Substitutions in an antibody Fv against a UPF0235 protein

The target is UPF0235 protein C0583_02285 from the Parcubacteria group.

Target sequence: MMSICQDQAEMFLMLFFFEKKMIEEIKKELKNKGEIYLKIKAVPNASKTEFKDRMADGTYKISVGAVPEKGKANTELIKYLVKEFGLDKKNIKLISGASSRLKLFKIVKNKNF

Starting Fv, numbered sequentially along each chain: VH: QVQLLESGAVLARPGTSVKISCKASGFTITNSELHWVKQRPGQGLEWIGGNYLGHGSVMYDPKFQGRVTITADTSTSTVFMELSSLRSEDTAVYYCAREEDSSFAYWGQGTLVTVSS VL: DIQMTQSPSSLSASVGDRVTITCKASQDVGFFFSWYQQKPEKAPKSLIYYTDYLEDGVPSRFSGSGSGTDYTLTISSLQPEDFATYYCLQYSSPRGTFGGGTKVEIK

Modelled complex:
């Protein structure tokens, strides 16, 4: 009984930690360069918004806790990125992919869009 | 400013338990990681476990699994470590530490636990 | 589990010397690597995070480097206040691992 619950809890923590490390990679790059471009593949209709994976071409796969309706995924993504990186909305801009699951965001540390 | 204040030194007998506290101020612990680190006299630092409060999980070093319980009270901003079935080799200073940017950026002053018969 | 081998375990040096301390990890830990200074009867103090970023207030004579499995702390010109024990930490996984420590003593 205990071993099954421990294995599941450890697995969930490892997934959380994997996400944490991906976010730290992005934070480090932003700190170094003052600005970054973030390529995202959005997967809507999830239970919550979170980083899932980084694809071979450097695109980040993010599940999105919003229905697949126009604009709702973008709003949720911006809200999430603002929160996770400690930004203001003025520090982030959707550059392309407003109607696509493949999106490009520009993030700047000390600059308004 | 971030501060971690640990509970006072403890003198304990073998086979008993001790519960030490780490009170946080200057930040809200609910999205933090608070870790415990052991240091025996004249020895190095040894990671015991961490409370991943943002996730709601606790992870332990296998050496301490089964004897250590890490808990938190978010209403008082306090993290606890309880060590049971105390042995002489549990005589050590126990630090709490707050993780930031994959490092232990902030440390408590340490709690000396002395186990003697 | 990730094993950390820190060397040397101790060294003697004079003020002004260049000091190099190394840690080897049993597997790739990326940049999730940090260094700590501890003086007797005191809590450890964070010096370097993310392999080579100095914590605020840490003198520029301290530097970190490394990647993969091999990491180095360097003190370019040792000062009297630098006599202490130094520890590395990897935190690439939920179970962090400290190195065994390096005691830097006055010659």
């Amino acid at each position: 009984m205990m071993s099954i619950c421990q294995d599941q809890a450890e697995m969930f923590l490892m997934l959380f930690f994997f996400e944490k490390k991906m976010i730290e990679e992005i934070k480090k790059e932003l700190k170094n360069k003052g600005e970054i471009y973030l390529k995202i593949k959005a997967v809507p209709n999830a239970s919550k918004t979170e980083f899932k994976d980084r694809m071979a071409d450097g695109t980040y796969k993010i599940s999105v806790g919003a229905v697949p309706e126009k604009g709702k995924a973008n709003t949720e993504l911006i809200k999430y990125l603002v929160k996770e990186f400690g930004l203001d909305k003025k520090n982030i801009k959707l550059i392309s992919g407003a109607s696509s699951r493949l999106k490009l965001f520009k993030i700047v540390k000390n600059k308004n869009f | 400013q971030v501060q971690l204040l640990e509970s006072g030194a403890v003198l304990a007998r073998p086979g008993t338990s001790v519960k030490i506290s780490c009170k946080a101020s200057g930040f809200t612990i609910t999205n933090s990681e608070l870790h415990w680190v052991k240091q025996r006299p004249g020895q190095g630092l040894e990671w015991i476990g961490g409370n991943y409060l943002g996730h709601g999980s606790v992870m332990y070093d296998p050496k301490f699994q089964g004897r250590v319980t890490i808990t938190a009270d978010t209403s008082t901003s306090t993290v606890f470590m309880e060590l049971s079935s105390l042995r002489s080799e549990d005589t050590a200073v126990y630090y709490c530490a707050r993780e930031e940017d994959s490092s232990f950026a902030y440390w408590g002053q340490g709690t000396l636990v002395t186990v003697s018969s | 589990d990730i094993q950390m081998t820190q060397s040397p375990s101790s060294l003697s040096a004079s003020v002004g010397d260049r000091v190099t301390i190394t840690c080897k990890a049993s597997q790739d830990v990326g940049f999730f690597f940090s260094w700590y200074q501890q003086k007797p009867e005191k809590a450890p103090k964070s010096l370097i995070y993310y392999t080579d970023y100095l914590e605020d207030g840490v003198p520029s004579r301290f530097s970190g480097s490394g990647s993969g499995t091999d990491y180095t702390l360097t003190i370019s010109s040792l000062q009297p206040e630098d006599f202490a024990t130094y520890y590395c930490l990897q935190y690439s996984s939920p179970r962090g691992t400290f190195g065994g420590g390096t005691k830097v003593e006055i010659k």

All structures and binding changes here were predicted, not measured.

The first candidate, VH E99L with VL Y50R, was predicted to bind the target far worse. VH E99 had formed a salt bridge with target K20, while VL Y50 had hydrogen-bonded to target E24 and rested against K28. The variant could not be placed reliably, leaving the cause uncertain.

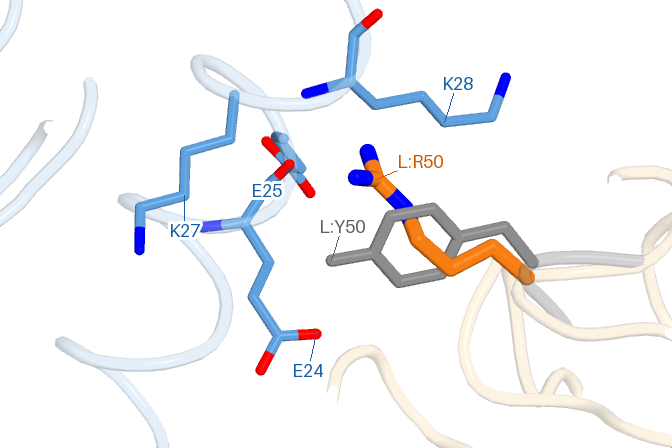
VL Y50R overlaid on the earlier pose, with the old side chain gray, the new one orange and target E24, E25, K27 and K28 blue. These views use one predicted model apiece and draw its polar contacts as dashes; the discussion ignores those that don't recur across predictions.

VL F31I with VL S93T gave a better predicted binder. The smaller isoleucine kept the phenylalanine's contacts with target E25 and K28, and threonine, like serine, only grazed target F17. Nearby, VL F32 gained contact with target E25, and VL Y53 with target N32, perhaps reflecting a closer fit. This became the parent sequence.

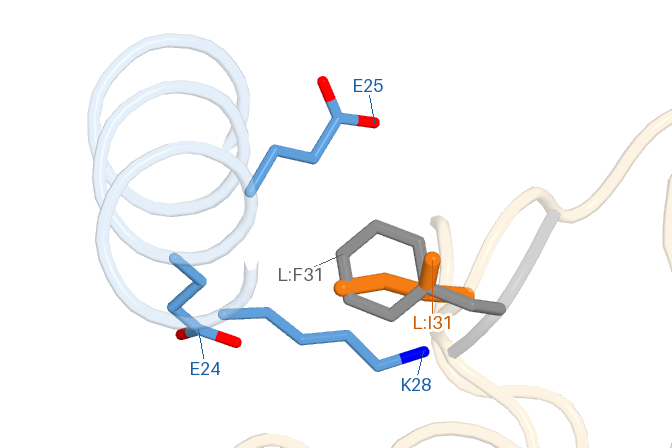
VL F31I beside target E24, E25 and K28.

Set against that parent, the candidate with VH H55K, VL F32W and VL T51A was a stronger binder in the model. Lysine lost histidine's contact with target L13 and its hydrogen bond to the F12 backbone, but still lay against F12 and F16. Tryptophan stayed against target K21 and E25 and added a hydrogen bond to E24, which phenylalanine's ring cannot make. VL 51 made no lasting contact either way. All three substitutions were carried forward.

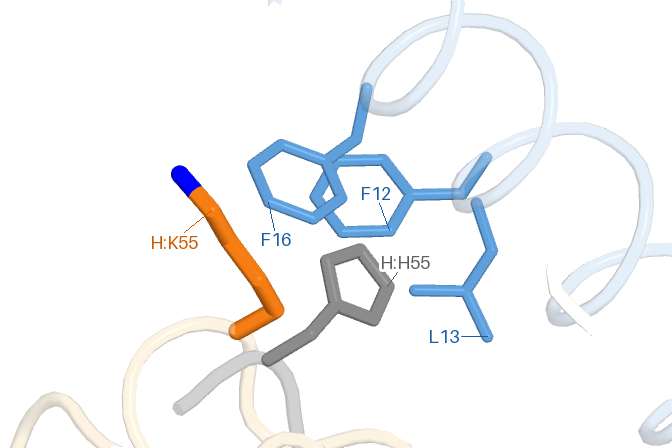
VH H55K beside target F12, L13 and F16.

There was reason to expect that VH S102Y with VL Y53K would make binding much weaker. The serine had hydrogen-bonded to target E24, and VL Y53 had leaned on target K31. No dependable pose emerged, but a bulky ring may have crowded the serine's site, or the new lysine may have been repelled by K31.

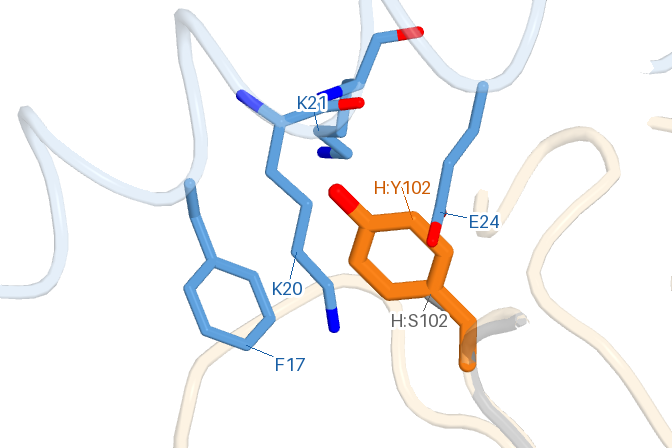
VH S102Y overlaid on the earlier pose, near target F17, K20, K21 and E24.

For VH Y52T with VL P94L, the binding outlook was likely negative. Leucine kept proline's contacts with target L13, M14 and F17. Threonine, however, touched only target F16, where tyrosine had covered L13 and F17, so poorer coverage of this hydrophobic patch was a plausible cause.

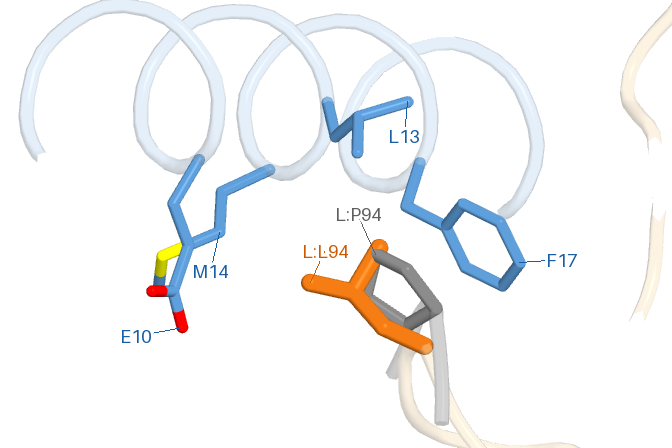
VL P94L beside target E10, L13, M14 and F17.

Introduced together, VH K55D and VH S102T compromised the predicted affinity. The short, charged aspartate lost lysine's hold on target F12 and F16. Threonine touched target E24 without serine's hydrogen bond. Either loss could have mattered.

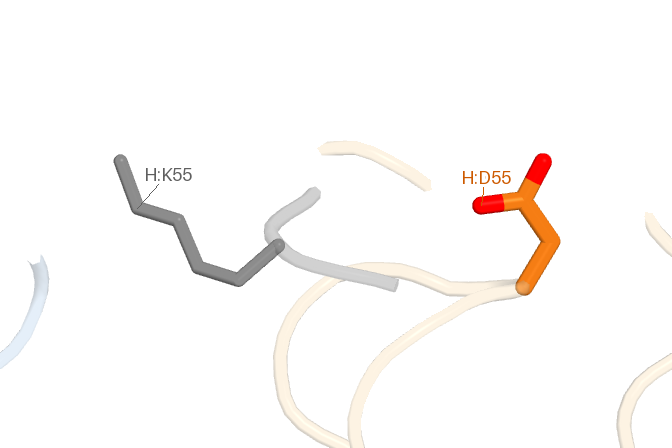
VH K55D with the old binder overlaid on the new pose, and no target residue close enough to draw.

VH K55W, VL I31N and VL Y53E were predicted to make the Fv bind far worse. The new tryptophan covered target F12, L13 and F16 and hydrogen-bonded to the F12 backbone. But asparagine only brushed target E25 and K28, and glutamate hardly reached K31, despite its opposite charge. This suggested that these VL positions benefit from nonpolar contact with the target's long side chains.

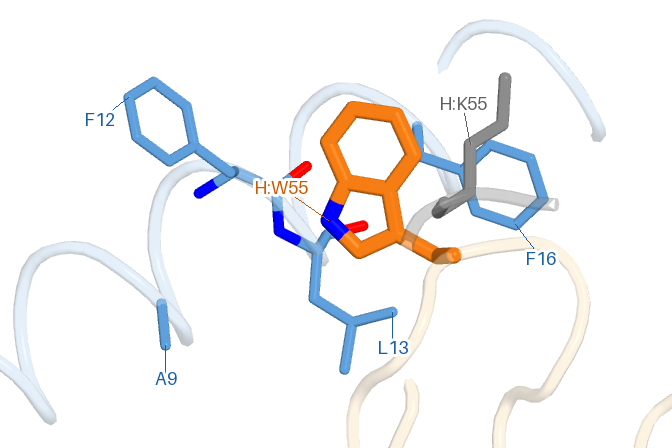
VH K55W beside target A9, F12, L13 and F16.

VL D52Y with VL R95K yielded a much worse computed binder. Tyrosine replaced a salt bridge to target K28 with simple packing, while lysine preserved arginine's salt bridge to target E10. VL I31 also lost contact with target E25, and VL Y49 its packing against target K31. The missing charge pair may have loosened this edge, though the lysine could also have contributed.

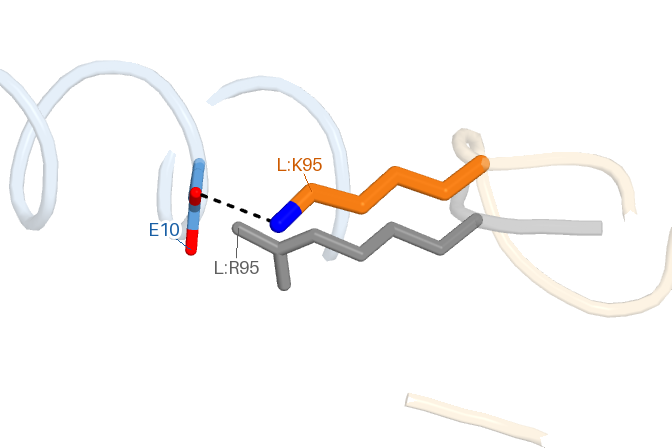
VL R95K beside target E10.

Compared with the parent sequence, the VL Y53I and VL Y91R candidate was predicted to be a stronger binder. Isoleucine contacted both target K28 and K31, where tyrosine had reached only K31. Arginine gave up tyrosine's packing against target F17, merely skimming F17 and K20. Elsewhere, VH Y52, M59 and Y60 gained contacts with target F16, A9 and Q6, respectively, while VH E33 lost its salt bridge to target K20. The benefit may have come from this wider adjustment, and the pair joined the parent sequence.

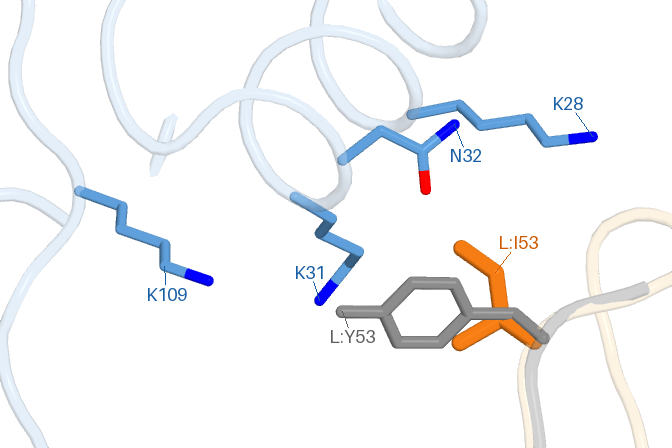
VL Y53I beside target K28, K31, N32 and K109.

VH Y52D, D101Q and S102N together were expected to weaken binding greatly. In the parent, VH Y52 covered target L13, F16 and F17, VH D101 formed a salt bridge with target K27, and VH S102 hydrogen-bonded to target K20 and E24. The variant's placement was uncertain, although aspartate seemed poorly suited to such a greasy patch.

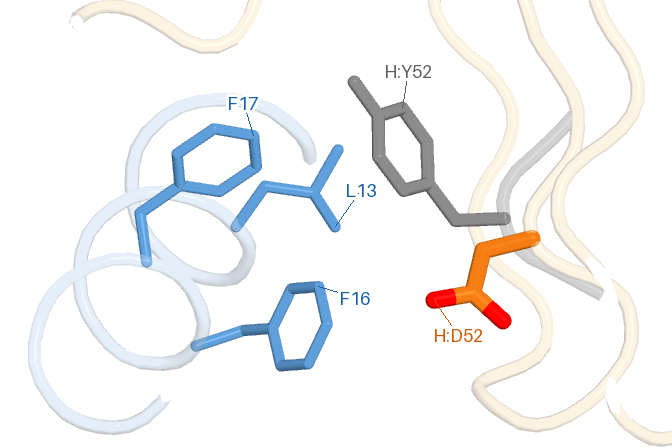
VH Y52D overlaid on the earlier pose, near target L13, F16 and F17.

The outlook for VH D101T with VL R95G was strongly negative in the prediction. Their salt bridges, to target K27 and E10 respectively, disappeared, and the Fv adopted a different pose. Relieving the like-charge encounter between VH D101 and target E24 apparently did not compensate.

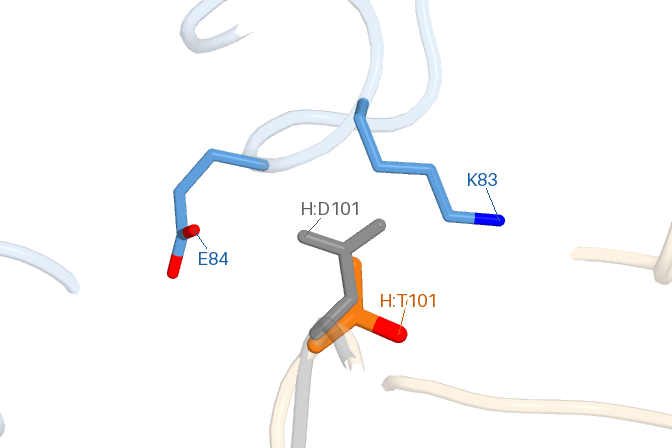
VH D101T with the old binder overlaid on the new pose, near target K83 and E84.

With VH S102Q and VL I31S, modelled affinity fell sharply. No trustworthy pose was available to explain it. The longer glutamine may not have fitted where serine bonded to target K20 and E24, and the small serine at VL 31 may have forfeited isoleucine's packing against target E25 and K28.

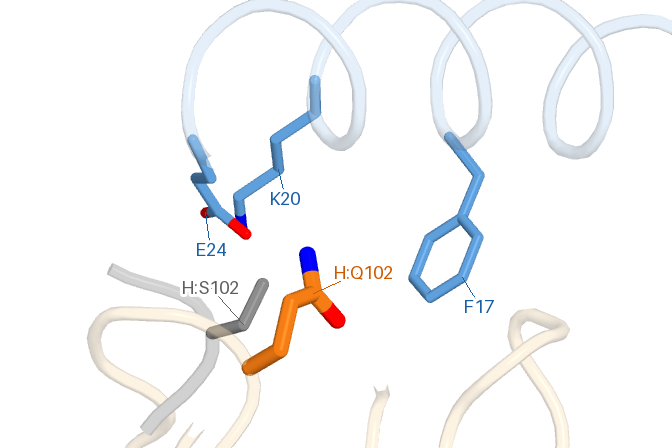
VH S102Q beside target F17, K20 and E24.

VH K55R with VL W32F made little difference to predicted binding. Arginine kept contact with target L13 and F16, but lost F12 and approached the like-charged K48. Phenylalanine lay against target K21 and E24 without tryptophan's hydrogen bond, so that bond appeared dispensable in this combination. The parent sequence was retained.

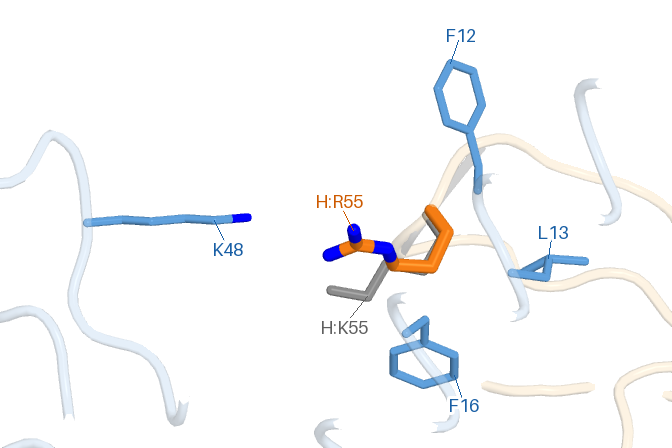
VH K55R beside target F12, L13, F16 and K48.

VH Y52V, VL I31W and VL Y50Q produced a far worse predicted binder. They removed the rings lying against target L13, F16 and F17 and against E24 and K28, and added bulk beside E25. Without a reliable pose, these effects could not be separated.

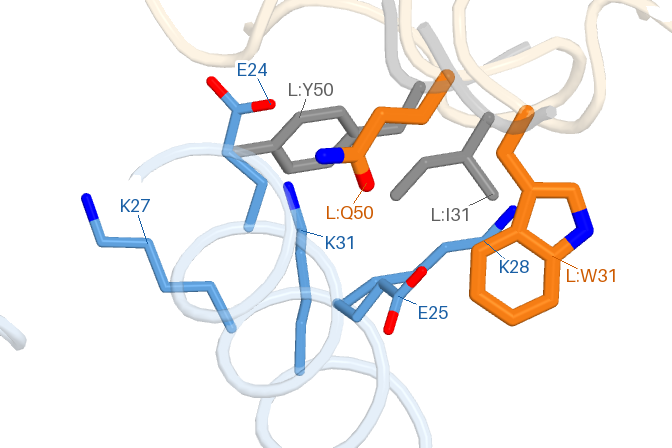
VL Y50Q and I31W beside target E24, E25, K27, K28 and K31.

Relative to the parent sequence, the VH K55H and VH E99I candidate was a weaker binder in the model. Histidine kept contact with target F12, L13 and F16 and restored the hydrogen bond to the F12 backbone. Isoleucine, like glutamate, scarcely met target K20. The decline may instead have reflected VH Y52 losing target F16 and F17, and VH V58 losing its backbone hydrogen bond to target Q6.

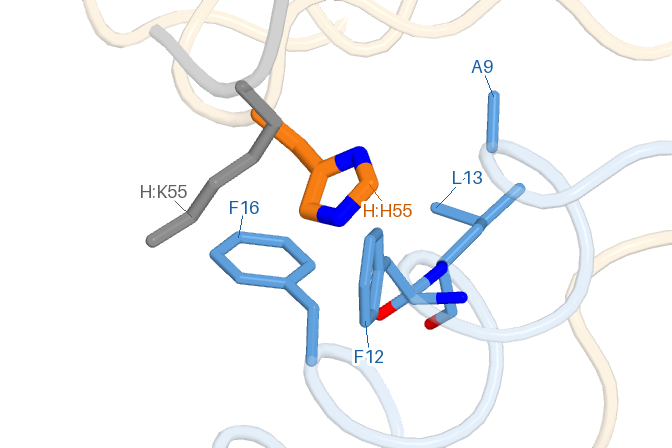
VH K55H beside target A9, F12, L13 and F16.

The best design carried VH H55K and VL F31I, F32W, T51A, Y53I, Y91R and S93T. It had a confidently modelled interface and was predicted to bind far better than the starting Fv.

Final sequence: VH: QVQLLESGAVLARPGTSVKISCKASGFTITNSELHWVKQRPGQGLEWIGGNYLGKGSVMYDPKFQGRVTITADTSTSTVFMELSSLRSEDTAVYYCAREEDSSFAYWGQGTLVTVSS VL: DIQMTQSPSSLSASVGDRVTITCKASQDVGIWFSWYQQKPEKAPKSLIYYADILEDGVPSRFSGSGSGTDYTLTISSLQPEDFATYYCLQRSTPRGTFGGGTKVEIK

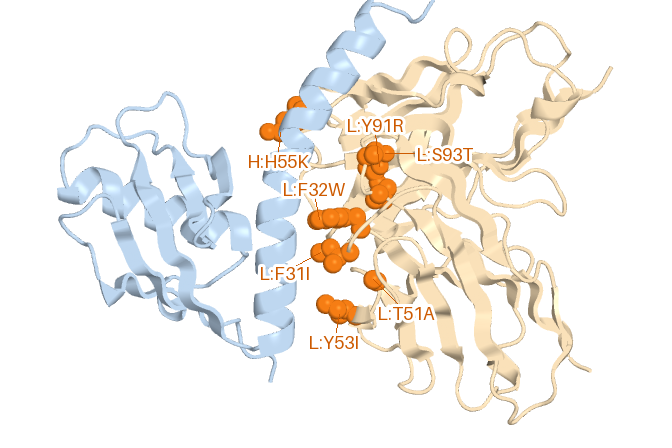
The final complex, with the target pale blue, the binder pale orange and the side chains changed from the start as orange spheres.

Because substitutions always came in groups, lessons about single positions remain inferences. Over the target's hydrophobic F12, L13, M14, F16 and F17, the predictions favor tyrosine at VH 52, a long side chain such as lysine or arginine at VH 55, and the original VL P94. Along target K21, E24, E25, K28 and K31, they favor nonpolar packing, with isoleucine at VL 31 and 53 and aromatic rings at VL 32 and 50.

They also favor keeping the salt bridges from VL R95, VL D52 and VH D101 to target E10, K28 and K27, respectively, and a small serine at VH 102 beside target K20 and E24. They disfavor enlarging that serine, shrinking VH Y52, placing aspartate at VH 55, or putting polar side chains at VL 31 and charged ones at VL 53.